# Designing a minibinder against a Paenibacillus HTH LytTR-type domain-containing protein

Target, the HTH LytTR-type domain-containing protein from Paenibacillus: MEWNRTLAVTKDADGKSGLFSLSVDDILFFRIVSGRLIAHTSTDKYYLVGGEKINRFLSALNSSGCHFYRSDRGDIPDITKIRKFNKDWARAYFTDCPDAKSKFIYISRHRFNEFVELTMKHNAYIRELENQPQ

Starting minibinder: NDEDEDDDDEELDKKIKKLIKKIKKKLEKRGRKFGKGKRKFSDKELDLIRYEVADNMPENKWDKAMKRVMKALQ

Backbone model:
């Protein structure tokens, strides 16, 4: 049986809103808050139902064809969905025209260039943008 | 002396001031000096500052707190 590419989530921290299936194709990034993974889509956030073994979870996702890589202590973006980097603020955005309300992830500053290189390996949009001649 | 000037932001301001003092102390233990002059922060210092903000502030206050902390540390 192949995995259906969905995760079990709730809309609230206590799970009182019930269970929903969230497609991993809609997840821009995970954010770790108090040891819990929060899945962020372009419009909303959802609390994952399940355990606290984050590294094993990410390994399973990436072994199943996903590209979620930790950019910072608390941020785990899908690097194929990144559209813009901002080195001054140590951020990446998932739209090419971000504004003050746009979702973002942080990138550890001492790993920033390394993370951009990793992103280019899996993200044709960023690879083409970074390799364009002046 | 007017207590109706204590709004929802006064508690936030107190938390940010406390956080600035905590960050200054941590940076000083790492050899950082504070005062007038050229004060460029290293990447590790900037990550430490951001991590302290993140550990002590809710996510929706990170940008406000970070801006105020950086202003106070310069």
């Amino acid at each position: 049986m192949e995995w259906n590419r969905t995760l079990a989530v709730t809309k609230d921290a206590d799970g009182k809103s019930g269970l929903f299936s969230l497609s991993v194709d809609d997840i821009l990034f995970f954010r770790i808050v108090s040891g819990r993974l929060i899945a962020h889509t372009s419009t909303d956030k959802y609390y994952l139902v399940g355990g606290e073994k984050i590294n094993r979870f990410l390994s399973a996702l990436n072994s199943s064809g996903c590209h979620f890589y930790r950019s910072d202590r608390g941020d785990i973006p899908d690097i194929t969905k990144i559209r813009k980097f901002n080195k001054d603020w140590a951020r990446a955005y998932f739209t090419d025209c971000p504004d003050a309300k746009s979702k973002f992830i942080y990138i550890s500053r001492h790993r920033f260039n390394e993370f951009v290189e990793l992103t280019m390996k899996h993200n044709a949009y960023i690879r083409e943008l970074e390799n364009q001649p002046q | 002396n007017d207590e109706d000037e204590d709004d929802d932001d006064e508690e936030l301001d107190k938390k940010i001031k406390k956080l600035i003092k905590k960050i200054k102390k941590k940076l000083e233990k790492r050899g950082r000096k504070f005062g007038k002059g050229k004060r460029k922060f290293s990447d590790k210092e900037l990550d430490l500052i951001r991590y302290e903000v993140a550990d002590n502030m809710p996510e929706n206050k990170w940008d406000k707190a970070m801006k105020r902390v950086m202003k106070a540390l310069q």

Every structure and binding outcome here is a computed prediction, and none has been checked by experiment.

## Design 1: L46→W + Y51→H

Both swaps fell in the binder's second helix, where L46 rested against target R109 and Y51 hydrogen-bonded to target D72 and S108 while leaning on R73. The modeled complex suggested that the pair tightened binding, and it became the incumbent.

W46 kept R109 and reached target W89 and A90. H51 gave up S108 but held D72 and added a backbone hydrogen bond with R73, while binder K44 met target H110. Either the broader indole or the snugger fit of a short polar ring could have been responsible.

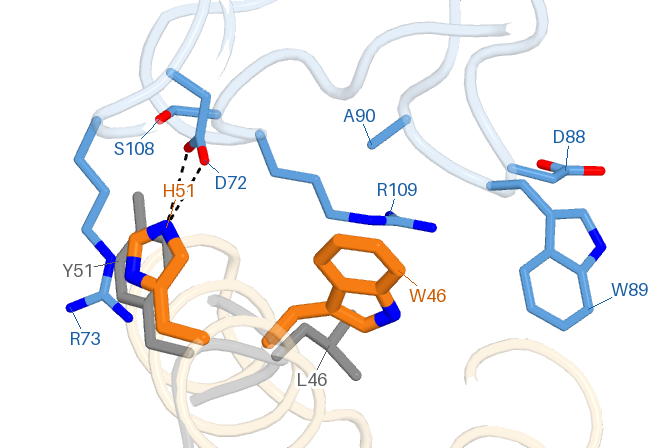
L46→W and Y51→H near target D72, R73, W89 and R109, with old side chains in gray, new ones in orange and target residues in blue. Here and below, any dashes link polar atoms that lie close in one sampled model; the text follows the consensus of the predictions, so the two can differ.

## Design 2: D55→E + E59→D

Binder D55 and E59 formed salt bridges with target R73 and R31, respectively. Once these swaps were introduced, the predicted interaction weakened sharply.

The binder could no longer be placed reliably. Both charges were preserved, so reach probably mattered: a single methylene can move a carboxylate out of register with its arginine.

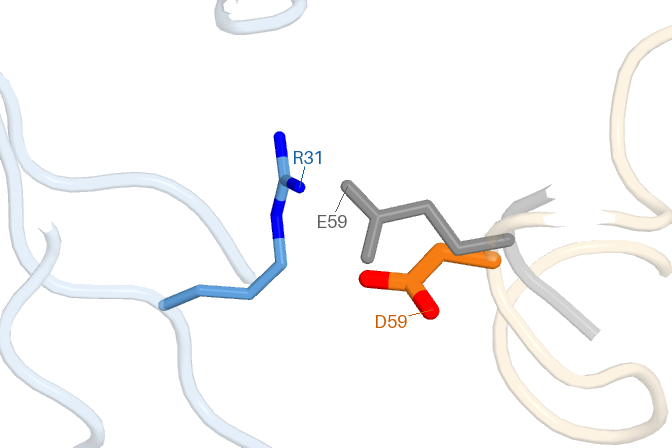
E59→D shown with target R31.

## Design 3: D47→H + R50→S

Binder D47 lay against target S108 and R109 and hydrogen-bonded to the R109–H110 backbone and to H110 itself. Binder R50 paired with target D72 and rested on Y106. The computed verdict was essentially unchanged binding, and the incumbent stayed.

The binder, however, docked differently. H47 hydrogen-bonded to target R31 and D75 and touched F104 and Y106, while S50 bonded to R73. I read this as an alternative arrangement of similar quality, which says little for either swap in the original pose.

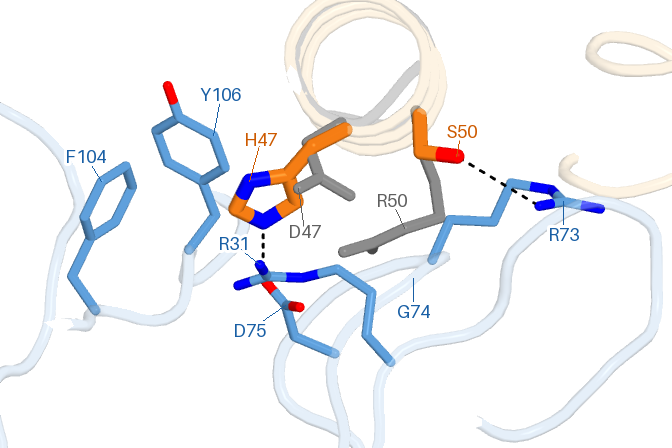
D47→H and R50→S near target R31, R73, D75 and Y106, with the old binder laid onto the new pose.

## Design 4: W62→Q + K67→L

In the binder's third helix, W62 lay against target R31, F104 and Y106, and K67 against target W89. Modeled in complex, the variant appeared to be a stronger binder, and both swaps were carried forward.

Q62 made no lasting contact. L67 stayed on W89, and binder M66 joined it there. Leucine is a natural partner for an indole, and removing the bulky W62 may have let the helix settle toward W89, though the two effects were not separated.

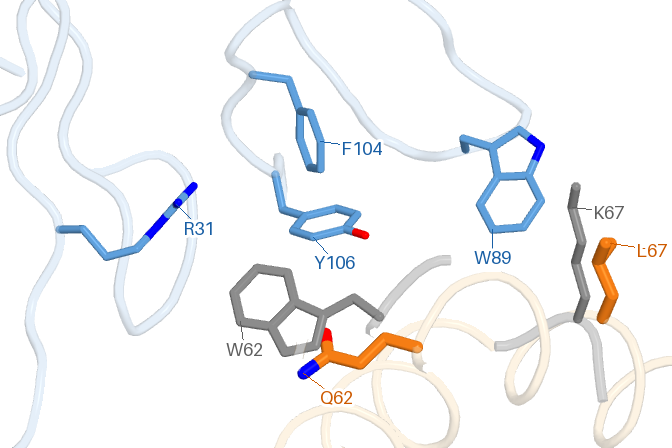
W62→Q and K67→L with target R31, W89, F104 and Y106.

## Design 5: R50→Y + D55→S

Binder R50 bridged to target D72 and touched Y106, while binder D55 bridged to R73. Against the incumbent, these swaps were predicted to make a far poorer binder.

No dependable docking emerged. The neighboring D72 and R73 present opposite charges, which the binder had answered in kind, and neutral hydroxyls probably could not replace that pairing.

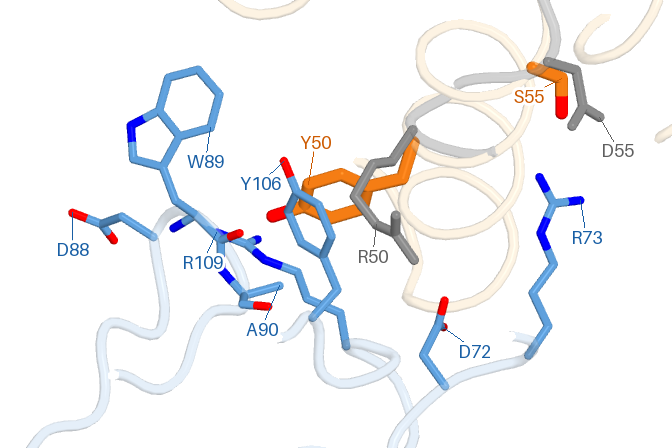
R50→Y and D55→S near target D72, R73 and Y106, with the variant laid onto the earlier design's pose.

## Design 6: W46→L + H51→Y

These swaps restored the starting residues where binder W46 touched target W89, A90 and R109, and H51 engaged D72 and R73. Given both, the binder was expected to bind worse, and the incumbent stood.

L46 reached only R109. Y51 bonded to D72 and S108 but lacked the backbone hydrogen bond with R73. Binder D43 also lost its salt bridge to R109, and D47 its bond to the H110 backbone, hinting at a shift of the helix. This agreed with design 1, again without singling out either position.

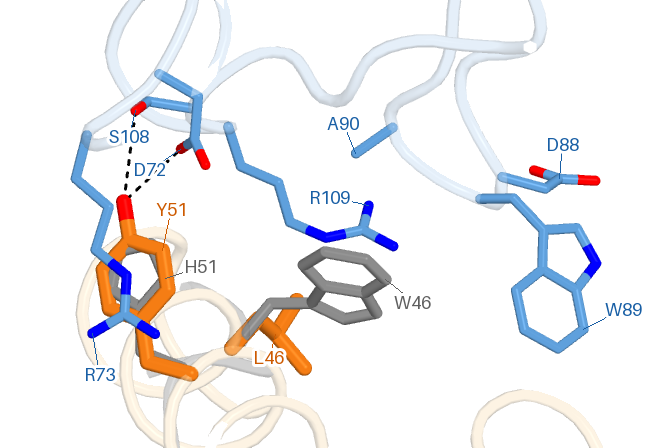
W46→L and H51→Y among target D72, R73, W89, S108 and R109.

## Design 7: A54→Q + M57→I + M66→Y

Binder A54 only grazed target R73, M57 sat in a loop with no consistent contact, and M66 rested on target W89. The model suggested that the swaps left binding about the same, so they were not kept.

Q54 reached target Y106, Y66 lay against W89, and I57 remained uninvolved. Meanwhile binder W46 lost W89 and A90, and D43 lost its bridge to R109. Gains and losses may have canceled, perhaps with Y66 and W46 competing for room around W89.

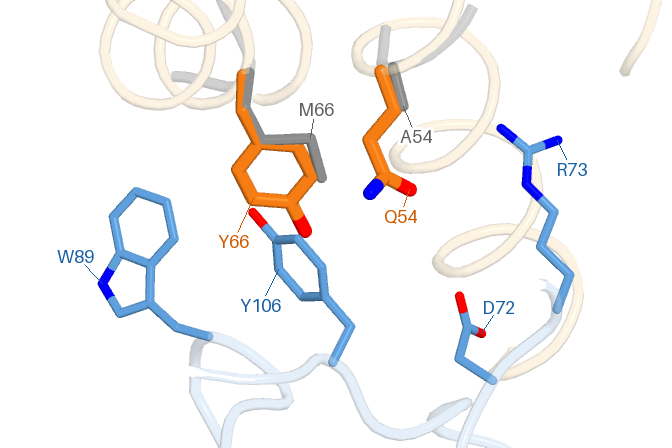
A54→Q and M66→Y with target R73, W89 and Y106.

## Design 8: W46→L + H51→Y + L67→E

Binder W46 spanned target W89, A90 and R109, H51 held D72 and R73, and L67 leaned on W89. With the swaps in place, the modeled interaction became much weaker.

The complex had no well-defined arrangement. Design 6 differed only in keeping L67 and had still docked, so the further damage traced to L67→E. A carboxylate is presumably costly to shield from water against an indole, whereas leucine, or the long aliphatic stem of the original lysine, can lie along it.

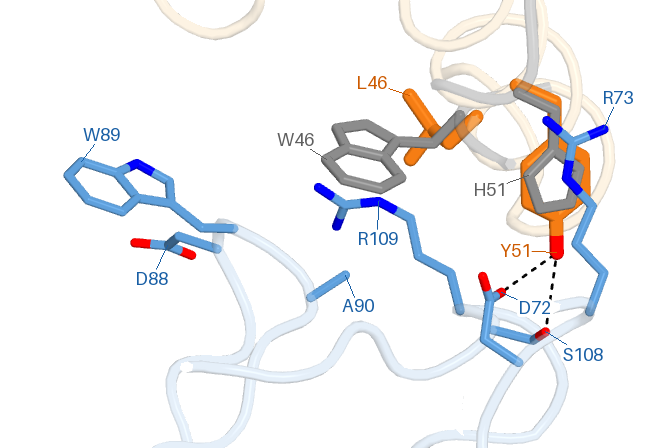
W46→L and H51→Y beside target D72, R73, W89 and R109.

## Design 9: R50→Q + H51→Y

Binder R50 and H51 both engaged target D72, with R50 also touching Y106 and H51 also holding R73. The predicted verdict was greatly reduced binding.

The model found no convincing placement. Y51 had been compatible with docking before, so suspicion fell mainly on Q50, which can donate hydrogen bonds but lacks arginine's charge and reach.

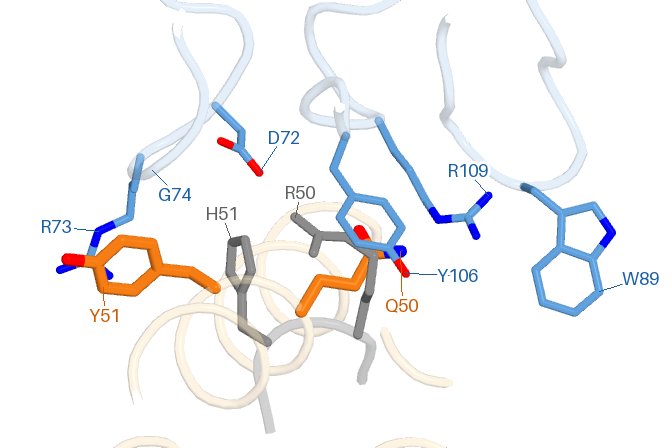
R50→Q and H51→Y near target D72, R73 and Y106.

## Design 10: R50→F + D55→Q + L67→F

Binder R50 and D55 supplied the salt bridges to target D72 and R73, and L67 covered part of W89. In the modeled complex, this variant looked a much weaker binder.

Its position on the target was uncertain. As in design 5, losing both charges was the likely cause, and it obscured whether F67 could have suited W89.

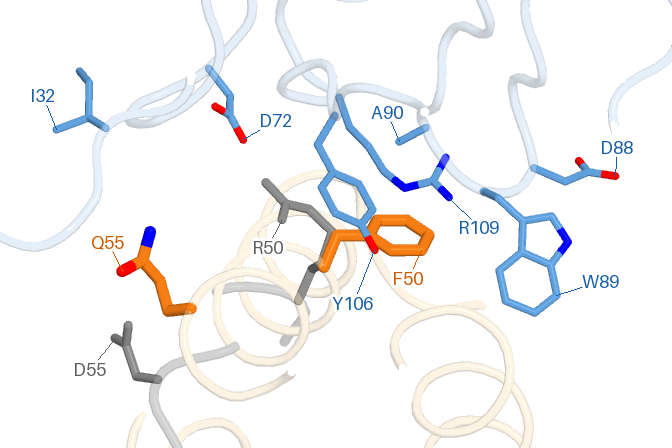
R50→F and D55→Q with target D72, W89, Y106 and R109.

## Design 11: W46→D + D63→M

Binder W46 contacted target W89, A90 and R109, and binder D63 formed a salt bridge with target R91. Relative to the incumbent, the pair was predicted to leave a much poorer binder.

No trustworthy pose remained. Aspartate put a short, charged group where leucine and tryptophan had offered nonpolar surface, and methionine could not match R91's charge. Either might have been enough.

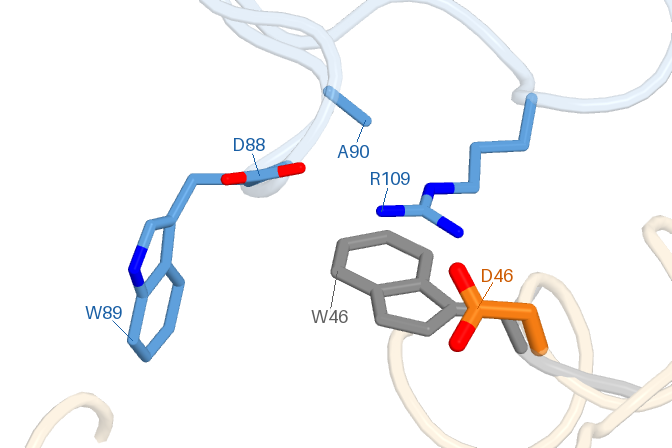
W46→D near target D88, W89, A90 and R109, with the variant laid onto the earlier design's pose.

## Design 12: H51→W + E59→Q

Binder H51 hydrogen-bonded to target D72 and, through a backbone contact, to R73. Binder E59 by now only brushed target R31. With these swaps, the binder was expected to bind far worse.

It still docked, with W51 bonded to D72 and resting on R73, and Q59 skimming target F104. However, the backbone bond with R73 was gone, as was binder D43's bridge to R109. The indole may have been too bulky, but these modest changes do not fully explain so large a drop.

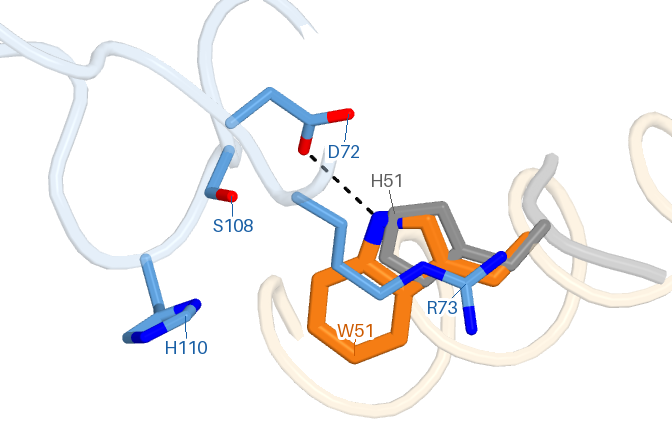
H51→W with target D72, R73, S108 and H110.

## Design 13: H51→E + E59→D + L67→F

Binder H51 sat against target D72 and R73, E59 at the fringe of R31, and L67 on W89. The calculation suggested that these swaps loosened binding severely.

The binder did not settle into a credible position. Glutamate would replace a hydrogen-bond donor with a like charge beside D72, a plausible cause, although D59 and F67 had each appeared in another design that failed to dock.

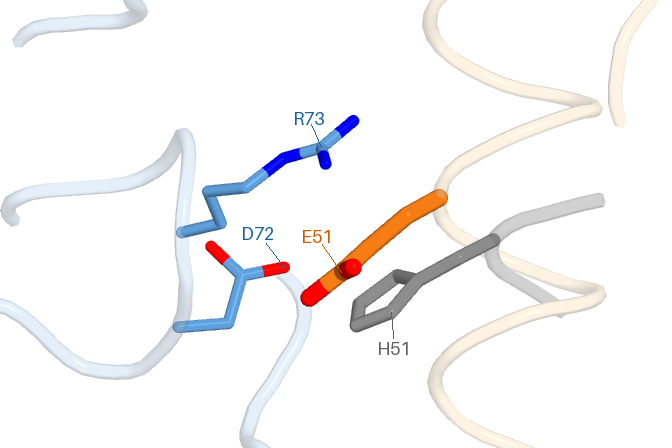
H51→E beside target D72 and R73.

## Design 14: D43→L + D63→G

Binder D43 lay against target R109 and H110 and formed a salt bridge with R109, while binder D63 paired with R91. Once both were replaced, the predicted interaction fell away steeply.

The docking was unresolved. Stripping acids from a basic surface probably hurt, and glycine may also have destabilized the binder's third helix.

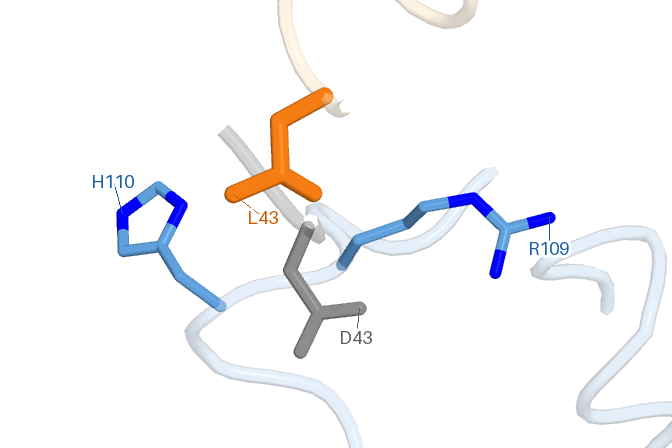
D43→L next to target R109 and H110.

## Design 15: D43→S + R50→F + L67→Y

Binder D43 engaged target R109 and H110, R50 engaged D72 and Y106, and L67 touched W89. The model's verdict was heavily reduced binding.

Again no pose could be trusted. D55 was intact this time, so it could not hold the complex through these changes. The loss of R50 fitted the earlier pattern, but the other swaps may have contributed.

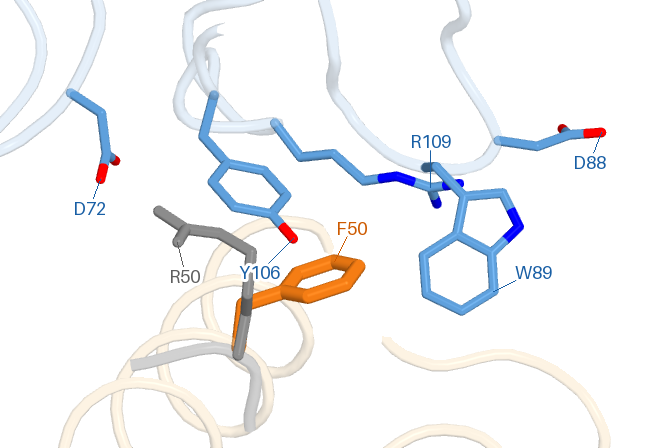
R50→F near target D72, W89, Y106 and R109, with the variant laid onto the earlier design's pose.

## Design 16: W46→L + A54→Q + M66→Y

Binder W46 touched target W89, A90 and R109, A54 was just within reach of R73, and M66 lay on W89. The modeled variant emerged as a stronger binder and became the incumbent.

L46 contacted only R109, Q54 reached Y106, and Y66 took up W89. Binder D43's salt bridge was lost, so it was evidently dispensable here. Compared with design 7, leucine at 46 may have left Y66 more room, though that design also carried I57. The result also suggested that H51→Y had been the larger liability in design 6.

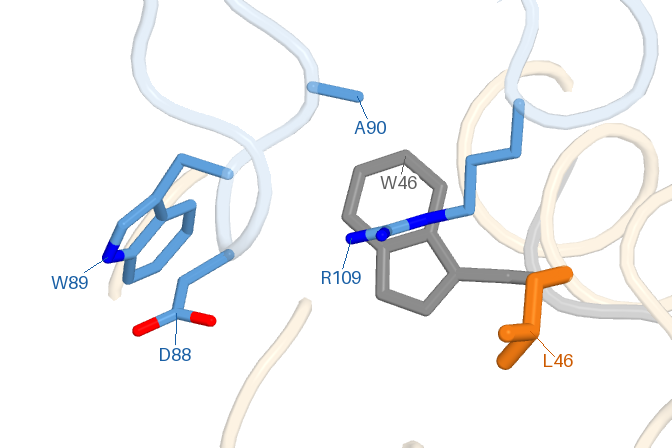
W46→L with target D88, W89, A90 and R109.

## Design 17: D43→I + H51→D

Binder D43 still rested against target R109 and H110, and H51 retained its hydrogen bonds with D72 and R73. Against the incumbent, the swaps were predicted to give a far poorer binder, and they were dropped.

No reliable complex formed. As with E51, repulsion from D72 was a likely factor, and isoleucine was probably a poor match for the polar surroundings of position 43.

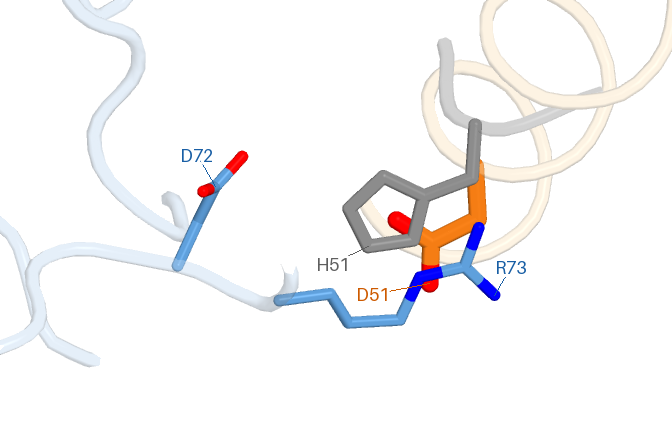
H51→D beside target D72 and R73.

## What this target wants from a binder

The best overall was design 16, carrying Y51→H, A54→Q, W62→Q, M66→Y and K67→L relative to the start. It was predicted to bind far better than the starting binder, with a confidently modeled interface.

Final minibinder: NDEDEDDDDEELDKKIKKLIKKIKKKLEKRGRKFGKGKRKFSDKELDLIRHEVQDNMPENKQDKAYLRVMKALQ

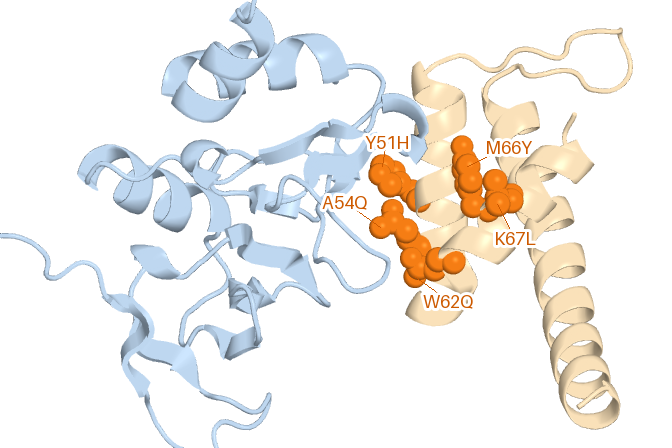
The whole final complex, with the target in pale blue, the binder in pale orange and side chains that differ from the start as orange spheres.

The predictions favored a polar, charge-matched second helix. Target D72 and R73 were best met by binder R50 and D55, with a compact hydrogen-bonding histidine at 51 and Q54 reaching Y106. Binder D47 hydrogen-bonded to the R109–H110 loop, flanked by D43, K44 and a nonpolar residue at 46. Replacing R50 always cost the pose, except once when the binder found a different one with no predicted gain.

On the third helix, the models favored gathering Y66 and L67 around target W89, with D63 touching that ring and pairing with R91. Tryptophan was unnecessary at 62, and at 46 it became dispensable once Y66 and Q54 were present.

The predictions argued against acids at binder positions 46, 51 and 67, larger rings at 51, and changes to D43, R50, D55 or D63, even a conservative D55→E. Variants altering E59 also fared badly, despite its fading contact. Because the swaps came in groups, most of these warnings rest on combinations, with the clearest single case being the cost of glutamate at 67 beside target W89.